# Side-chain swaps in an antibody against a pyridoxamine 5'-phosphate oxidase domain protein

A proline in a target helix, met by two aromatic rings and a leucine from the starting antibody, is the landmark of this site. The target is a pyridoxamine 5'-phosphate oxidase N-terminal domain-containing protein, and the binder is an antibody Fv. All structures and outcomes here are computed, with no measured affinities behind them.

Target sequence: MNEVVKFLQENPVQYLATVGCDGKAKCHPFMFAGELGGKLWFCTNNQKDVYKDMQSNPNIEVSVSSPAYAWIRLSGEAVFENNMDAKKMCIQNPIVKGQYGDATNPIFEVFYLKNAHAVIADFSGNPPKEYNL

Starting design: VH: EVQLVQSGAEVKKPGESLKISCKGSGYTFTRYLIGWVRQMPGKGLEWMGIIKPLDSDARYSPSFQGQVTISADKSITTAYLQWSSLKASDTAMYYCARLLAGVGTLRFDLWGQGTLVTVSS VL: DIVMTQTPLSSPVTLGQPASISCRSSQSLRYNETLIFLSWLQQRPGQPPRLLIYEASRRASGVPDRFSGSGAGTDFTLKISRVEAEDVGVYYCMQLLEEPYTFGGGTKVEIK

Numbering is sequential along each chain. Binder residues are marked heavy or light, and all others belong to the target.

The proline is Pro94. It and Ile95 lie against light Phe37 and heavy Leu106, with light Tyr31 alongside, while CDR-H2 hydrogen-bonds to the target backbone from Lys97 to Gln99. Each mutant is made from the incumbent, the best design so far, and compared with it.

## Heavy Leu33His + heavy Leu106Trp + light Phe37Trp + light Tyr101His

This mutant is strongly disfavored by the calculation. In the incumbent, heavy Leu33 rests on Gln99 and light Tyr101 grazes Gly98. The two tryptophans may overcrowd Pro94 and Ile95, but the mutant cannot be placed reliably on the target, and no swap can be singled out.

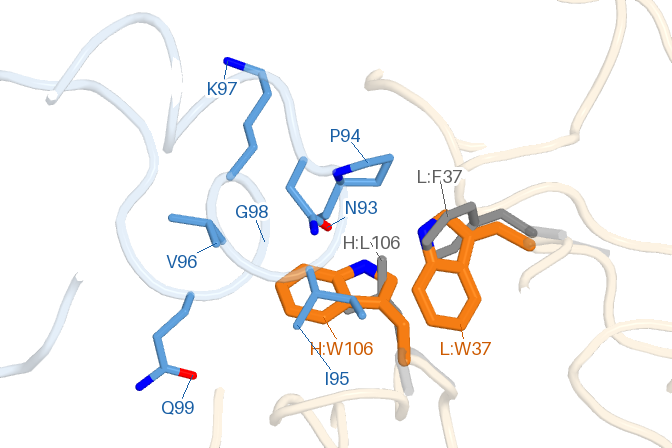
Heavy Leu106Trp + light Phe37Trp overlaid on the earlier pose near Pro94 and Ile95, with old side chains gray, new ones orange and target residues blue. The close-ups each come from a single predicted structure, whose polar contacts are dashed; the description keeps to bonds found in a majority of the models.

## Heavy Arg59Gln + light Leu97Tyr

Predicted binding is much weaker, again without a trustworthy pose. Heavy Arg59 normally hydrogen-bonds to the backbone of Lys97 and Gly98 and lies against Gly101, whereas light Leu97 only brushes Pro94. The shorter, neutral glutamine may fail to reach those backbone groups.

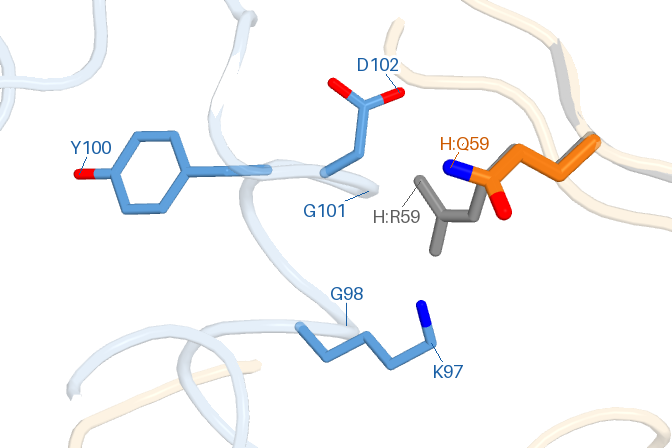
Heavy Arg59Gln overlaid on the earlier pose beside target Lys97, Gly98 and Gly101.

## Heavy Lys52Arg + heavy Gly104Tyr

The pair is predicted to bind more tightly and becomes the incumbent. Where glycine offered little contact, heavy Tyr104 fits against Val13, Pro29 and Met31 and hydrogen-bonds to the backbone of Gln14 and Phe30. Heavy Arg52 keeps lysine's bond to the Gln99 backbone and also engages Tyr100.

Nearby, light Thr34 loses its bond to the Glu10 backbone, and a close approach of like charges between light Glu33 and target Glu10 eases. Filling a nonpolar patch and extending the backbone bonding could both help.

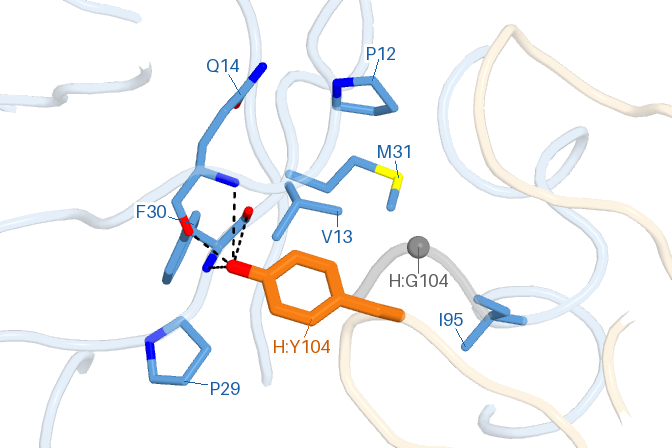
Heavy Gly104Tyr among target Val13, Gln14, Pro29, Phe30 and Met31.

## Heavy Leu33Val + heavy Asp57Ser + heavy Arg59Lys + heavy Gly102Ser

Predicted binding is about the same, so the incumbent stays. Heavy Lys59 bonds to the backbone of Gly101 instead of Gly98, but brings its positive charge close to Lys97. The other swapped residues make little or no contact. New hydrogen bonds from heavy Arg52 and heavy Asp55 may offset the repulsion.

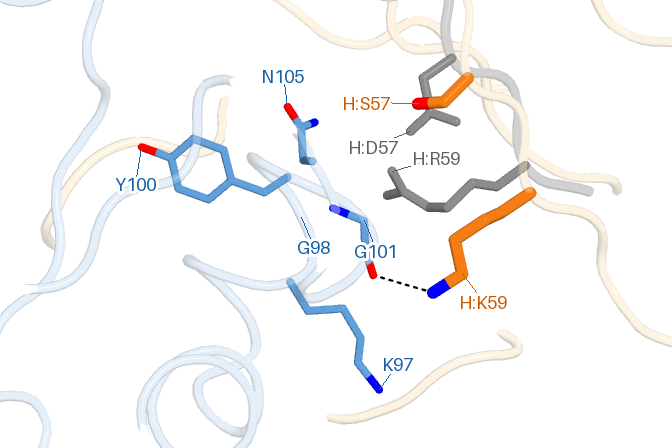
Heavy Arg59Lys + heavy Asp57Ser near target Lys97, Gly101 and Asn105.

## Heavy Asp57Glu + heavy Tyr104His

This mutant is predicted to bind more weakly. Heavy His104 keeps tyrosine's partners, although its smaller, more polar ring may suit them less well. Heavy Glu57 gains a hydrogen bond to Asn105 but approaches the negatively charged Asp102. Either swap could account for the loss.

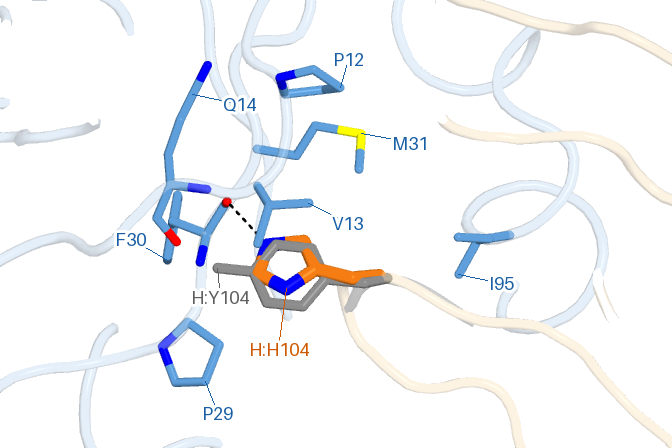
Heavy Tyr104His beside target Val13, Pro29 and Met31.

## Heavy Leu106Ile + light Glu33Thr + light Phe37Trp

The calculation strongly disfavors this combination and yields no dependable pose. The swaps alter light Glu33, next to Glu10, and both residues covering Pro94 and Ile95. Light Phe37Trp has now appeared in two large losses, which suggests, without proving, that this position lacks room for an indole ring.

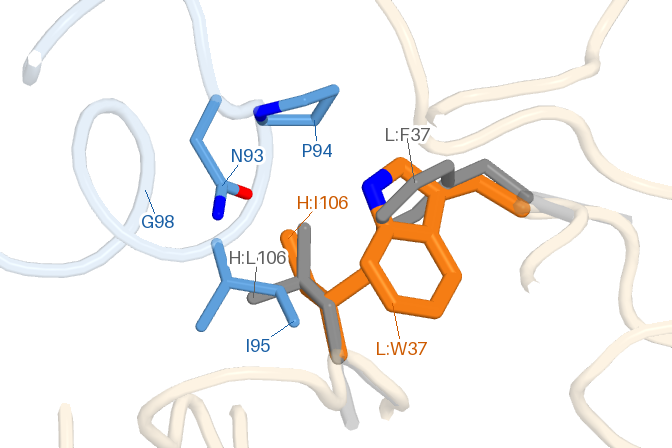
Light Phe37Trp + heavy Leu106Ile overlaid on the earlier pose at target Pro94 and Ile95.

## Heavy Asp55Asn + heavy Val103Ser

The prediction hardly moves, and the incumbent is retained. Heavy Ser103 trades valine's contact with Phe30 for a hydrogen bond to the Pro29 backbone, while heavy Asn55 stays peripheral. Heavy Arg52 gains a bond to Gln99, but heavy Tyr104 loses its packing against Met31. Polar gains and packing losses may cancel.

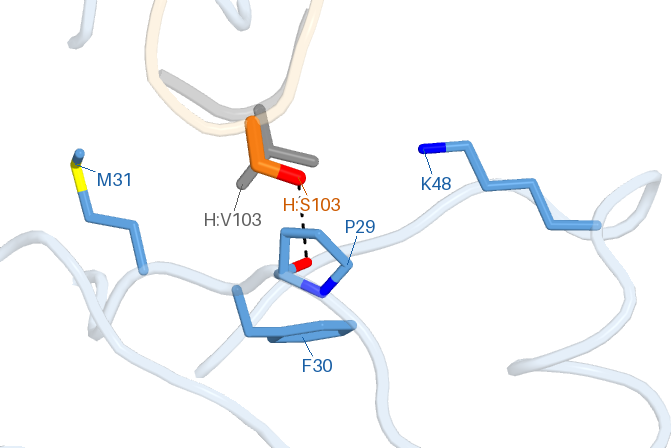
Heavy Val103Ser beside target Pro29 and Phe30.

## Heavy Ala101Ser + heavy Gly102Pro

Here predicted binding is far weaker. Heavy Ser101 preserves alanine's packing and main-chain bond to Gln99, and heavy Pro102, like glycine, merely skims Ile95. Light Leu35 loses contact with Ile95, but the contacts scarcely explain so large a drop. Proline may restrict the shape of CDR-H3.

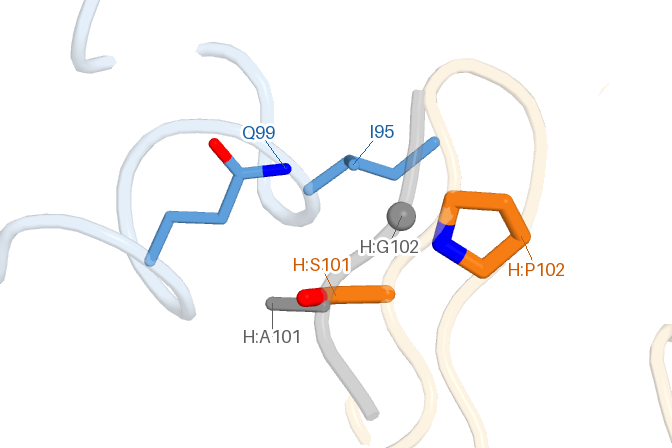
Heavy Ala101Ser + heavy Gly102Pro near target Ile95 and Gln99.

## Heavy Thr105Tyr + heavy Leu106Ile + light Asn32Trp + light Glu33Lys

The calculation shows no clear preference, so these swaps are set aside. Light Trp32 reaches Gln9, Phe32 and Ala33 in place of Pro12, and light Lys33 forms a salt bridge with Glu10. However, heavy Ile106 gives up Pro94, light Leu35 shifts from Ile95 to Pro12, and heavy Tyr105 adds little. Poorer coverage of the helix may consume any gain.

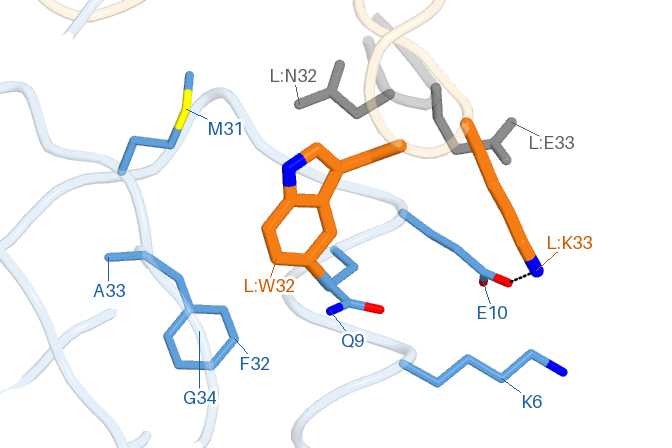
Light Asn32Trp + light Glu33Lys near target Gln9, Glu10, Phe32 and Ala33.

## Heavy Val103Ser + light Thr34Val + light Leu97Tyr

Predicted binding is stronger, and all three swaps carry forward. Heavy Ser103 again bonds to the Pro29 backbone. Light Val34, with a methyl replacing threonine's hydroxyl, touches Val13 as well as Pro12. Light Tyr97 keeps leucine's contact with Pro94, and heavy Arg52 gains a bond to Asn105.

Because the serine earlier belonged to a neutral mutant, the light swaps are the likelier contributors. Tyrosine's acceptance here also points toward heavy Arg59Gln as the problem in their earlier pairing.

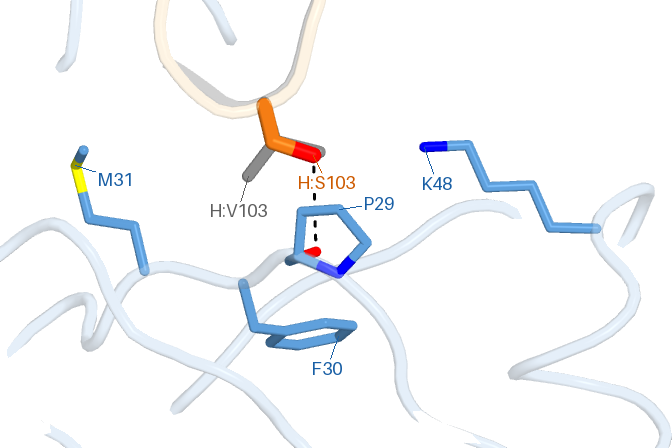
Heavy Val103Ser with target Pro29, Phe30 and Met31.

## Heavy Asp55Asn + heavy Phe108Tyr + light Glu33Asn + light Glu98Asp

This mutant is favored by the calculation and takes over as incumbent. Light Asp98 forms a salt bridge with Lys97, where the longer glutamate had no stable contact. Light Asn33 leaves Glu10, removing an acid from beside another acid. Heavy Asn55 only grazes Ile107, and heavy Tyr108 has no lasting target partner.

Heavy Arg52 and heavy Ala101 also gain bonds to Gln99, though the arginine releases Asn105. Better charge matching plausibly contributes, but no swap is isolated.

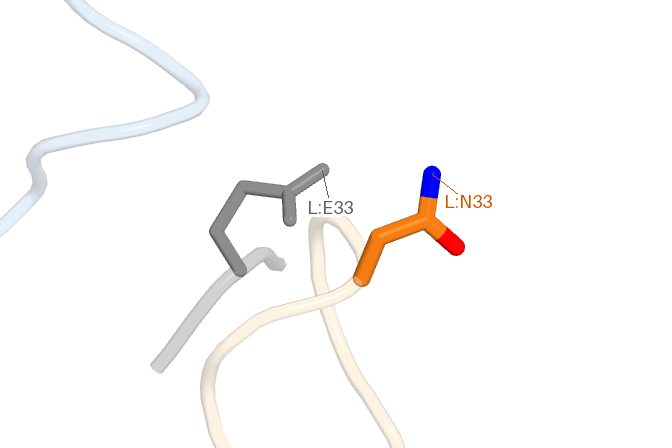
Light Glu33Asn, with the old binder overlaid on the new pose and no target residue near enough to draw.

## Heavy Arg52Val + light Tyr97Leu + light Asp98Gln

The resulting antibody is predicted to bind much more weakly. Heavy Val52 cannot reproduce arginine's hydrogen bonds to Gln99 and loses its packing against Tyr100 and Ile107. Neutral light Gln98 forfeits the Lys97 salt bridge, while light Leu97 still meets Pro94. Bonds from heavy Asp57 and heavy Ala101 also disappear, suggesting that these polar contacts support one another.

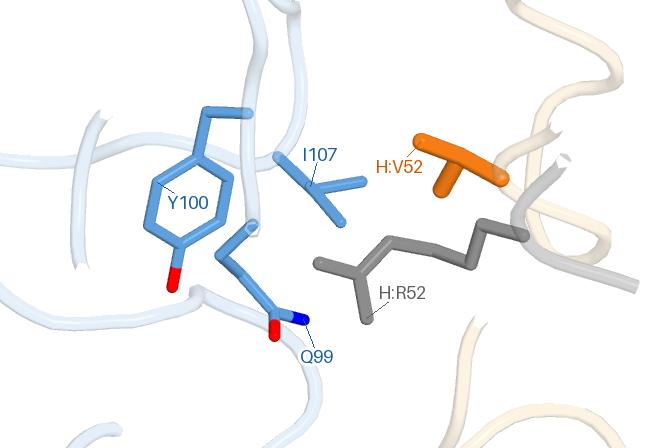
Heavy Arg52Val beside target Gln99, Tyr100 and Ile107.

## Heavy Tyr104Gly + light Tyr97Leu

Restoring these starting residues weakens predicted binding. Heavy Gly104 loses the packing against Val13, Pro29 and Met31 and the bonds to Gln14 and Phe30, although heavy Ser103 picks up the Gln14 backbone. Since light Leu97 retains Pro94, the vacated patch is the more likely cause.

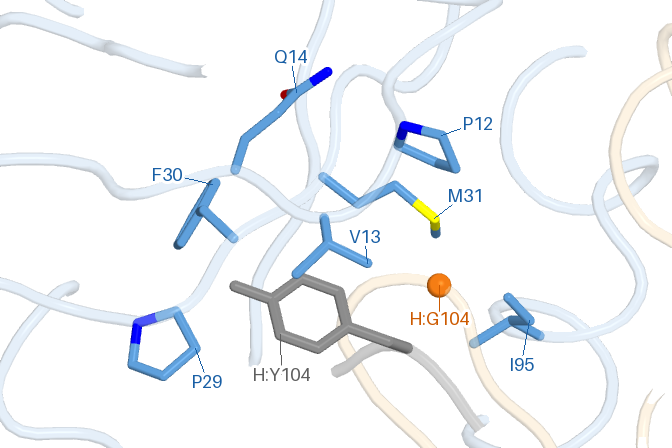
Heavy Tyr104Gly among target Val13, Gln14, Pro29 and Met31.

## Heavy Leu106Trp + light Tyr31Ser

The calculation disfavors this pair. Light Ser31 keeps Pro94 but loses tyrosine's reach to Gln92 and Asn93. Heavy Trp106 adds Gln99 to its contacts with Ile95 and Gly98, yet heavy Arg59 loses its bond to Lys97 and heavy Ala101 its bond to Gln99. Both lost aromatic coverage and added bulk may matter.

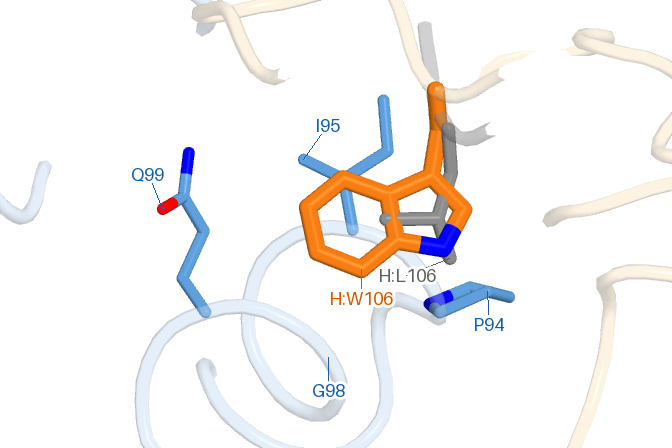
Heavy Leu106Trp beside target Ile95, Gly98 and Gln99.

## Heavy Arg52Val + heavy Leu54Val + light Tyr31His

Predicted binding is far weaker with these swaps. Heavy Val52 again barely reaches Gln99, light His31 keeps Asn93 and Pro94 but drops Gln92, and heavy position 54 remains marginal. Heavy Arg59 also loses its bond to Lys97. Both mutants containing heavy Arg52Val suffer large losses, implicating that swap, though neither tests it alone.

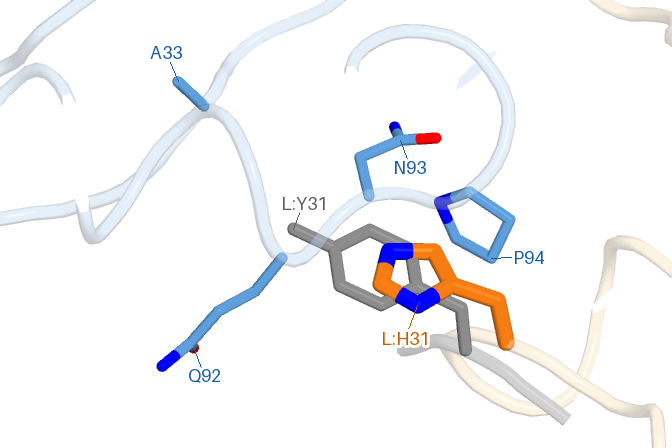
Light Tyr31His near target Gln92, Asn93 and Pro94.

## What the target wants from a binder

The best design carries heavy Lys52Arg + Asp55Asn + Val103Ser + Gly104Tyr + Phe108Tyr and light Glu33Asn + Thr34Val + Leu97Tyr + Glu98Asp. It is predicted to bind far more tightly than the start, with a confidently modelled interface.

Final design: VH: EVQLVQSGAEVKKPGESLKISCKGSGYTFTRYLIGWVRQMPGKGLEWMGIIRPLNSDARYSPSFQGQVTISADKSITTAYLQWSSLKASDTAMYYCARLLAGSYTLRYDLWGQGTLVTVSS VL: DIVMTQTPLSSPVTLGQPASISCRSSQSLRYNNVLIFLSWLQQRPGQPPRLLIYEASRRASGVPDRFSGSGAGTDFTLKISRVEAEDVGVYYCMQLYDEPYTFGGGTKVEIK

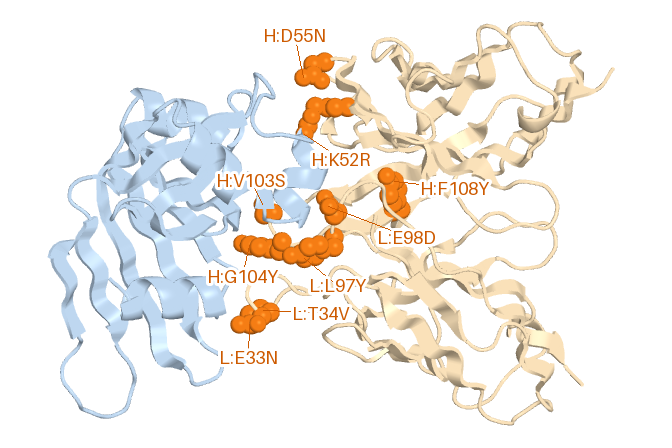
The final complex, with the target pale blue, the binder pale orange and side chains that differ from the start as orange spheres.

The predictions favor close nonpolar coverage of target Pro94 and Ile95, supplied by light Tyr31, light Phe37, light Tyr97 and heavy Leu106. They favor a tyrosine at heavy position 104 over Val13, Pro29 and Met31, with aliphatic light Val34 and light Leu35 beside Pro12.

From target Lys97 to Gly101, the preference is for long hydrogen-bond donors, namely heavy Arg52 and heavy Arg59. The favored charge pattern places light Asp98 opposite Lys97 and keeps acid away from Glu10.

The predictions argue against tryptophan at light position 37 or heavy position 106, proline at heavy position 102, and smaller replacements for heavy Arg52, heavy Tyr104 or light Tyr31. Each warning is an inference from swaps made in combination.